Biochemist: Our target is a bacterial heme NO-binding domain-containing protein, with this sequence: MADVKGKFITLAGSLMAFYETQLKKADEELFKSTGKHWDGLDPEGWYNTKIFNSFMQSYAEGSPTKDMAIVTLGKKVYPTIKASVGLPPNLKTPLDFIKFEAEGFLANHRGADVKPRKFLLSEDKHVIIQAPAPGYNPKLFEGVYLGILEMCGIRTGKVVQLKAAAKGQGTDEFDIRW

The starting design, a 70-residue minibinder, reads: SKNKLTPQERKDKEDKLEEDIKLLIALIKYLIKLLTGPKKPFPNDVKGAIDDIIDTIKTIIEVLKELIAS

Where does it sit?

Structural biologist: Two binder helices and a loop meet the target around Ala17 to Lys24, Pro64 to Lys76, and Arg155 to Lys158. All structures and binding outcomes here are computed predictions, not assay results. Each variant is built on the current lead, meaning the best design so far, and compared with it.

Biochemist: Is binding impaired by Asp52Ile with Asp55Trp?

Structural biologist: Yes, predicted binding is severely impaired. Binder Asp52 hydrogen-bonds to target Tyr19 and forms a salt bridge with Lys76, while binder Asp55 pairs with target Lys75 and Arg155. The variant has no reliable placement, plausibly because hydrophobic side chains cannot balance those positive charges.

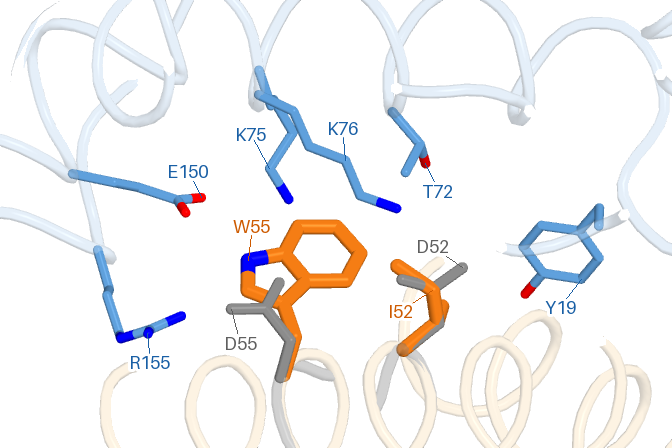
Asp52Ile and Asp55Trp are overlaid on the earlier pose, with old side chains gray, new ones orange, and target residues, including Tyr19, Lys75, Lys76 and Arg155, blue. Throughout, dashed lines are the polar contacts of just the one model drawn; a bond that most other predictions lack is treated as absent in the text.

Biochemist: Does Val63Gln disrupt association with the target?

Structural biologist: No, modelled association is essentially unaffected. Valine grazes target Thr156, and glutamine only brushes that residue and Arg155. Binder Glu66 loses its hydrogen bond to target Thr156 at no evident cost.

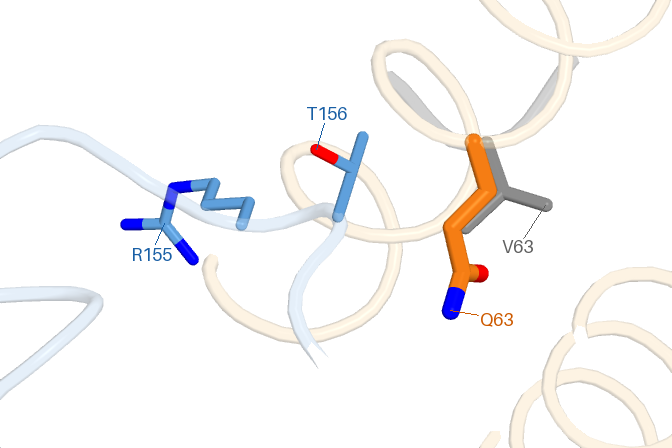
Val63Gln appears beside target Arg155 and Thr156.

Biochemist: Tell me if Asn44Ile compromises binding.

Structural biologist: Yes, badly, according to the prediction. Asparagine rests against target Phe18 and Glu20; with isoleucine, no convincing complex emerges. A bulky, water-avoiding side chain may suit this partly polar spot poorly.

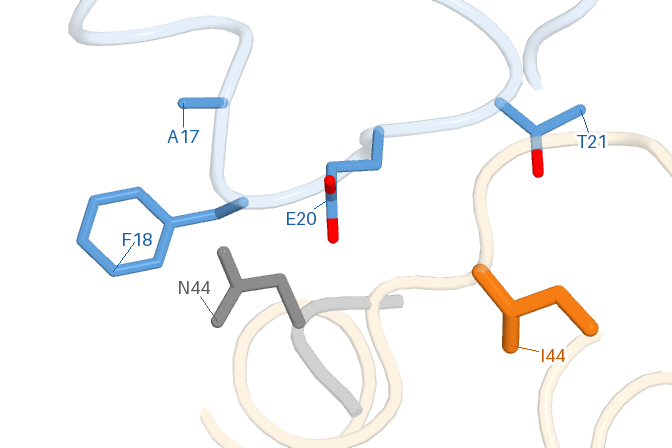
Asn44Ile is superimposed on the earlier pose near target Phe18 and Glu20.

Biochemist: Is binding better after Asp45Phe, or not?

Structural biologist: It's predicted to be far worse. Aspartate hydrogen-bonds to the backbone of target Glu20 and Thr21, and to the Thr21 side chain. Phenylalanine cannot make those bonds, which probably explains why the binder's position becomes uncertain.

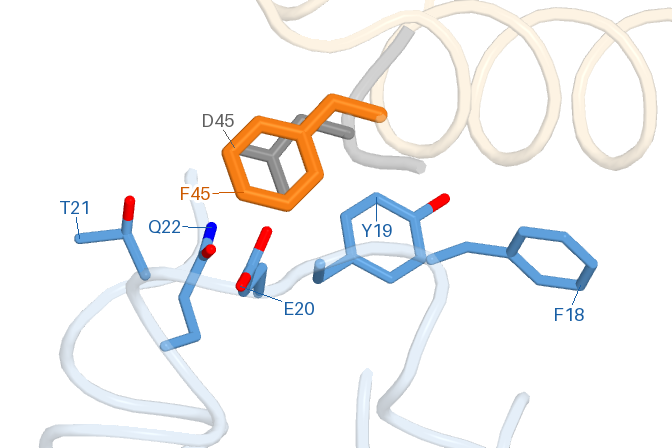
Asp45Phe is shown with target residues Phe18 through Gln22.

Biochemist: Would swapping the current lead for the Asp52Met variant improve our hit?

Structural biologist: No, expect a large setback, with no dependable binding arrangement. Even with binder Asp55 intact, losing the carboxylate that links target Tyr19 and Lys76 appears too costly.

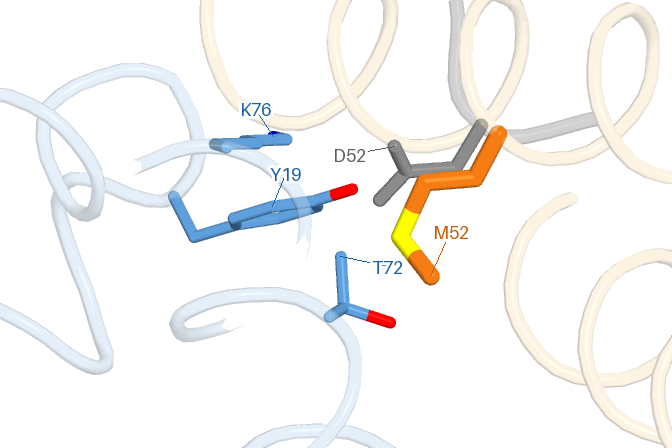
Asp52Met appears with target Tyr19, Thr72 and Lys76.

Biochemist: Where does Phe42Lys stand relative to the current lead?

Structural biologist: About level in predicted binding. This loop phenylalanine lies against target Glu20 and Lys24, whereas lysine keeps only the Glu20 contact. Binder Asp45 also loses its bond to the target's Thr21 backbone, yet the aromatic ring seems dispensable.

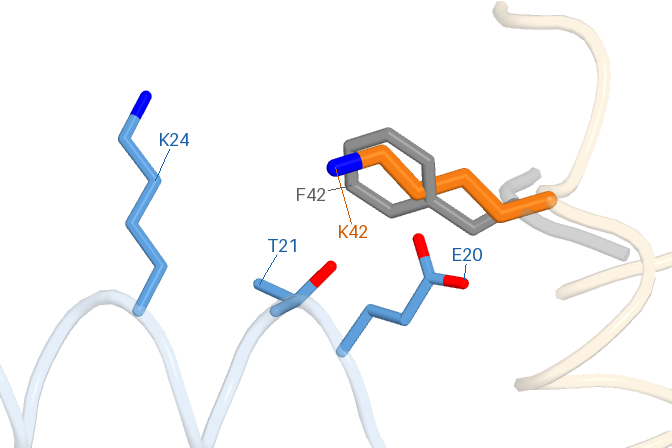
Phe42Lys is drawn beside target Glu20, Thr21 and Lys24.

Biochemist: Is binding impaired by Asn44Ser?

Structural biologist: No, it's preserved in the model. Serine trades packing against target Phe18 and Glu20 for a hydrogen bond to Glu20, and binder Phe42 slips off target Lys24. A small polar residue apparently suffices where isoleucine fails.

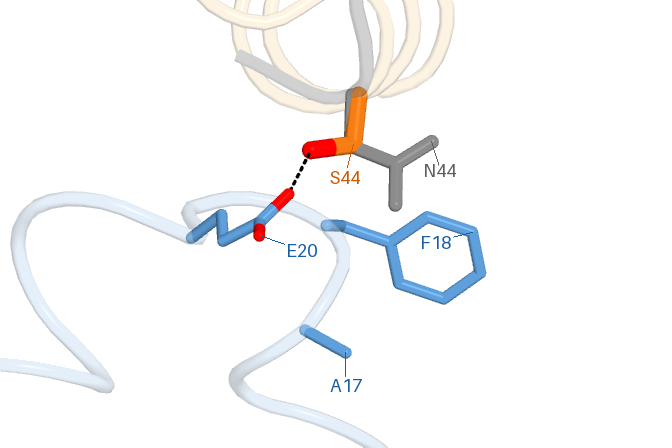
Asn44Ser appears near target Ala17, Phe18 and Glu20.

Biochemist: Do Lys29Glu and Ala49Val together disrupt association?

Structural biologist: No, computed association hardly changes. Binder position 29 makes no lasting target contact either way. Valine presses on target Tyr19, which alanine only skims, as binder Asp45 now does too. However, Asp45 nears the like-charged target Glu20, and hydrogen bonds disappear between binder Gly48 and target Tyr19, and between Asp45 and the target's Thr21 backbone. Gains and losses may cancel.

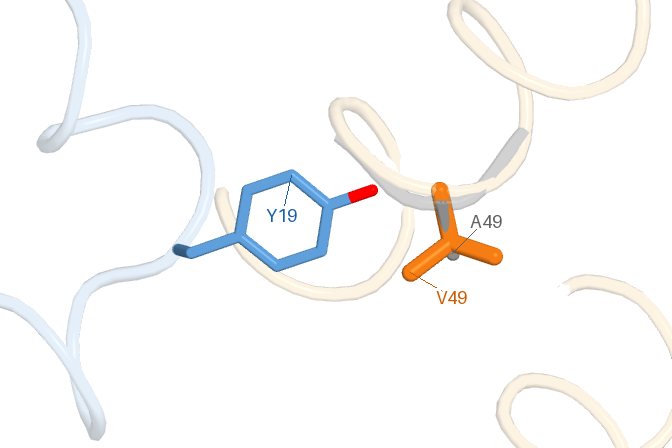
Ala49Val is shown next to target Tyr19.

Biochemist: Tell me if Asn44Tyr compromises binding.

Structural biologist: Yes, predicted binding falls sharply, and the variant cannot be placed with confidence. Taken with isoleucine and serine, this suggests the space beside target Phe18 and Glu20 prefers compact polar side chains.

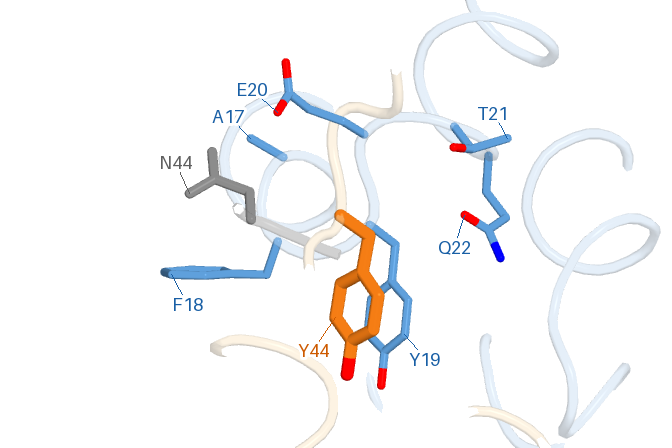
Asn44Tyr is overlaid on the earlier pose beside target Ala17 through Gln22.

Biochemist: Is binding better after Lys13Arg, or not?

Structural biologist: Better, yes, in the prediction, so this becomes the current lead. Lysine hydrogen-bonds to the backbone of target Thr156, whereas arginine packs against that residue. Its broad, flat guanidinium group may offer a better contact surface.

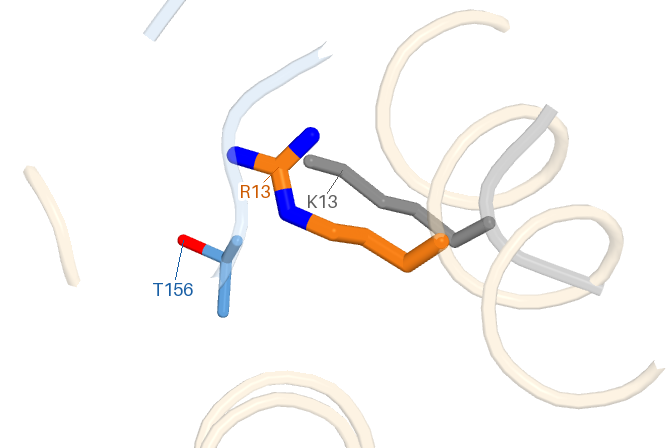
Lys13Arg appears alongside target Thr156.

Biochemist: Would adopting Ala49Val with Val63Leu improve our hit?

Structural biologist: No, it's modelled as a lateral change. Binder Val49 again adds packing on target Tyr19, while binder Gly48 loses its backbone hydrogen bond to that tyrosine. At position 63, leucine simply takes over valine's contact with target Thr156.

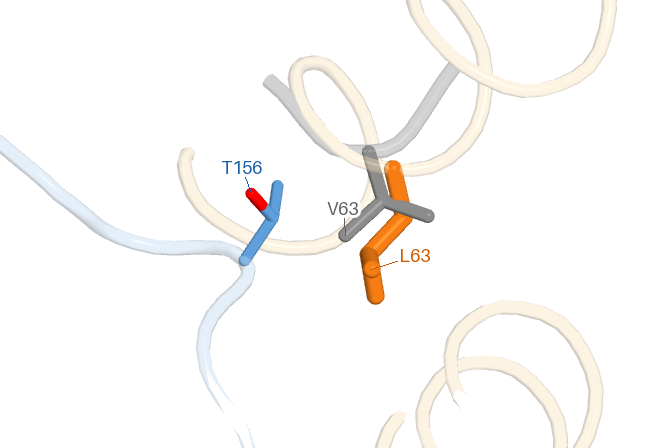
Val63Leu is drawn with target Thr156.

Biochemist: Where does Lys16Arg stand against the current lead?

Structural biologist: Far ahead in predicted binding, and it is carried forward. Lysine leans on target Thr156, but arginine hydrogen-bonds to the backbone of target Arg155 and Gly157. Its several hydrogen-bond donors probably secure that loop, outweighing the nearby positive charge of target Lys75. Meanwhile, binder Asp12 switches its salt bridge from target Lys158 to Arg177, binder Glu19 pairs with Lys158 instead, and binder Arg13 bonds to the target's Thr156 backbone.

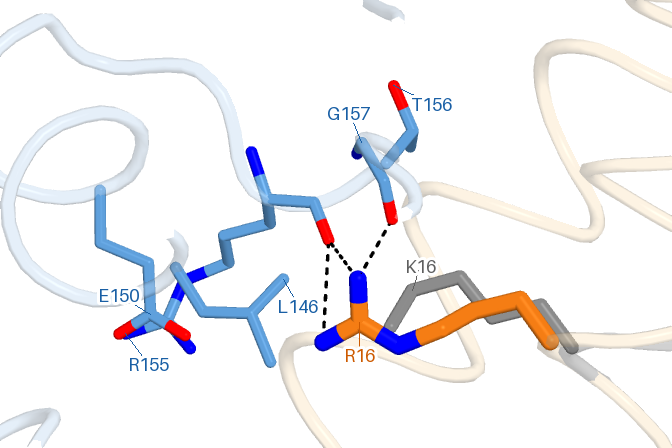
Lys16Arg is shown near target Arg155, Thr156 and Gly157.

Biochemist: Is binding impaired by Asp15Glu?

Structural biologist: No, it's expected to hold steady. The longer glutamate forms a salt bridge with target Lys158, which aspartate hardly reaches. That brings no clear benefit, perhaps because binder Glu19 already partners this lysine.

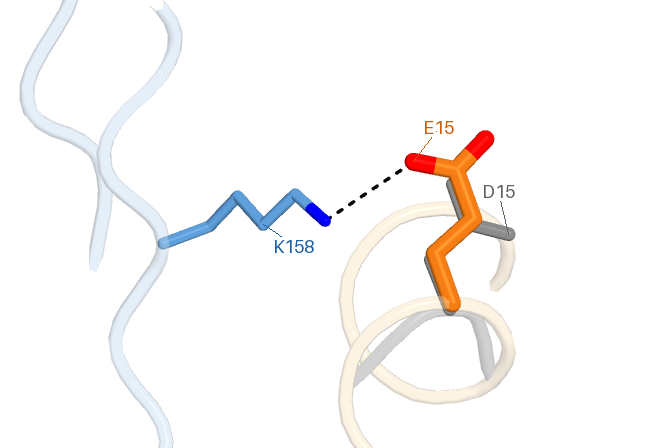
Asp15Glu appears beside target Lys158.

Biochemist: Does Leu23Met with Val63Leu disrupt association?

Structural biologist: No, predicted association is promoted, and both mutations join the current lead. Methionine keeps leucine's contact with target Thr65 and also reaches Met68, while binder position 63 stays against target Thr156. The flexible methionine's extra packing is a plausible cause, but neither mutation is examined alone.

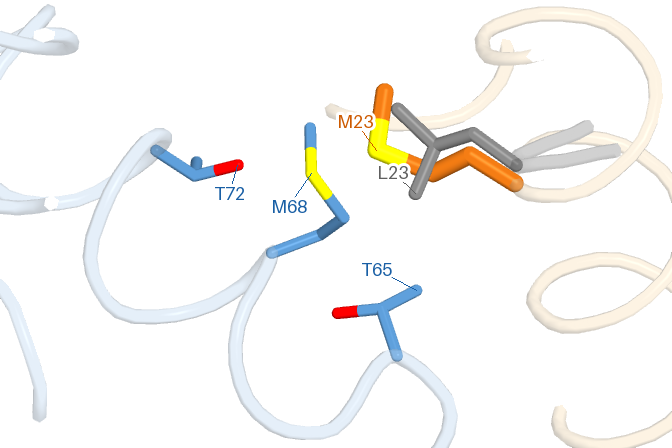
Leu23Met is drawn with target Thr65, Met68 and Thr72.

Biochemist: Tell me if Glu62Asp compromises binding.

Structural biologist: No, modelled binding is intact, though no better. Both acids lie against target Arg155. Binder Asp55 loses its backbone hydrogen bond to that arginine without an apparent penalty.

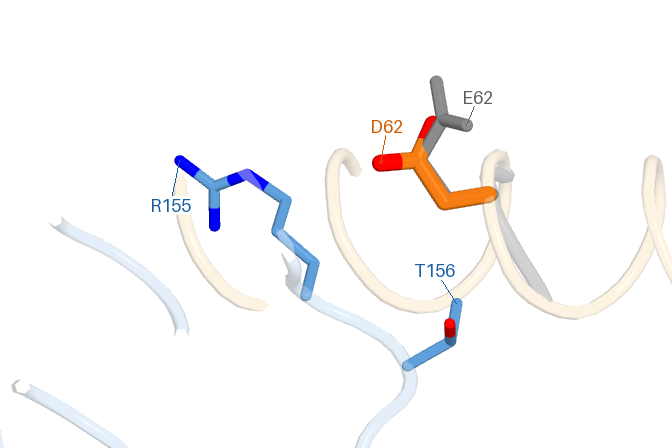
Glu62Asp appears near target Arg155 and Thr156.

Biochemist: Is binding better after Leu27Tyr, or not?

Structural biologist: Not better; the prediction is about unchanged. Tyrosine retains leucine's packing on target Thr65 and adds Pro64. The contacts don't explain why that earns nothing.

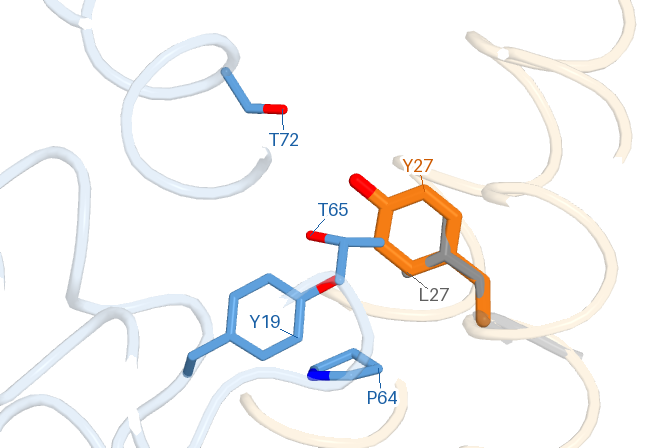
Leu27Tyr is shown with target Tyr19, Pro64, Thr65 and Thr72.

Biochemist: Would switching to the Ile21Thr variant improve our hit?

Structural biologist: No, it's a sideways move in computed binding. Neither side chain consistently touches the target, so the added polarity probably matters little to the interface.

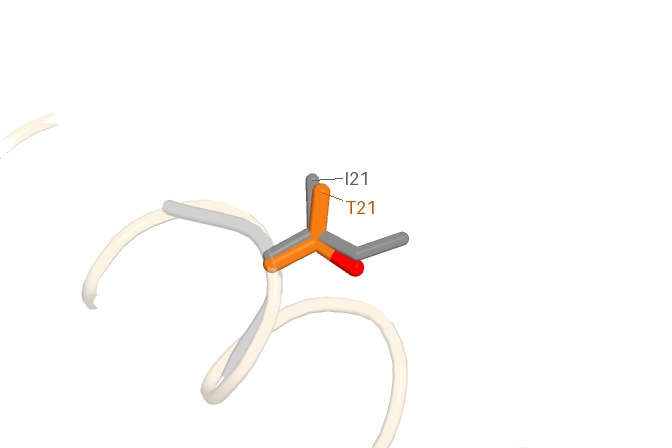
Ile21Thr is shown with no target residue close enough to draw.

Biochemist: Where does Lys58Ile stand relative to the current lead?

Structural biologist: Roughly level, by prediction. Isoleucine keeps lysine's packing against target Arg155 and removes a neighbouring positive charge, which suggests that repulsion costs little here.

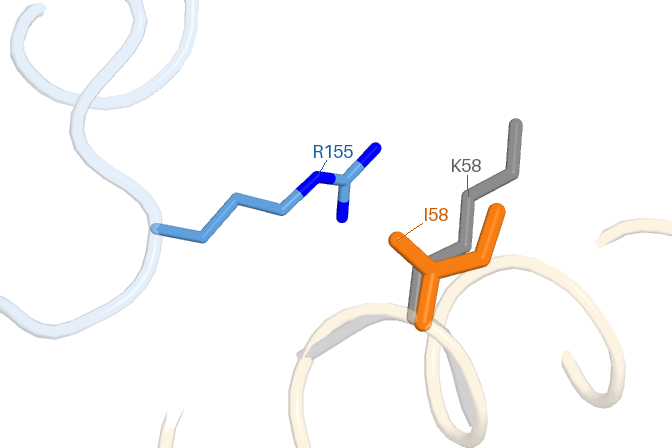
Lys58Ile appears next to target Arg155.

Biochemist: Which design comes out best overall?

Structural biologist: The one carrying Lys13Arg, Lys16Arg, Leu23Met and Val63Leu. It is predicted to bind far better than the start, with a confidently modelled interface. Its sequence is: SKNKLTPQERKDREDRLEEDIKMLIALIKYLIKLLTGPKKPFPNDVKGAIDDIIDTIKTIIELLKELIAS

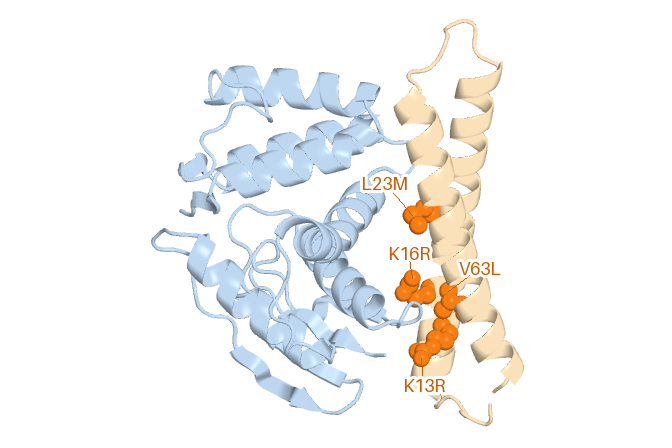
The whole final complex shows the target in pale blue and the binder in pale orange, with side chains that differ from the start as orange spheres.

Biochemist: So what does this target want from a binder?

Structural biologist: The predictions favor acidic anchors on the binder's second helix: Asp45 for target Glu20 and Thr21, and Asp52 for target Tyr19 and Lys76. Binder Asp55, facing target Lys75 and Arg155, looks worth keeping too, although it is never changed alone.

On the first helix, they favor arginine at 13 and especially at 16, where it bonds to the backbone of the target's Arg155 to Gly157 loop. Binder Met23 and Leu63 are favored as a pair, the first against target Thr65 and Met68, the second against Thr156. Binder Tyr30 touches target Tyr19, Gln22 and Pro64, but its importance is untested.

The substitutions tried at binder positions 15, 21, 27, 42, 58 and 62 make little predicted difference, so an extra contact is no guarantee of a gain. Above all, the predictions favor keeping position 44 small and polar, and avoiding hydrophobic replacements for the aspartates at 45 and 52.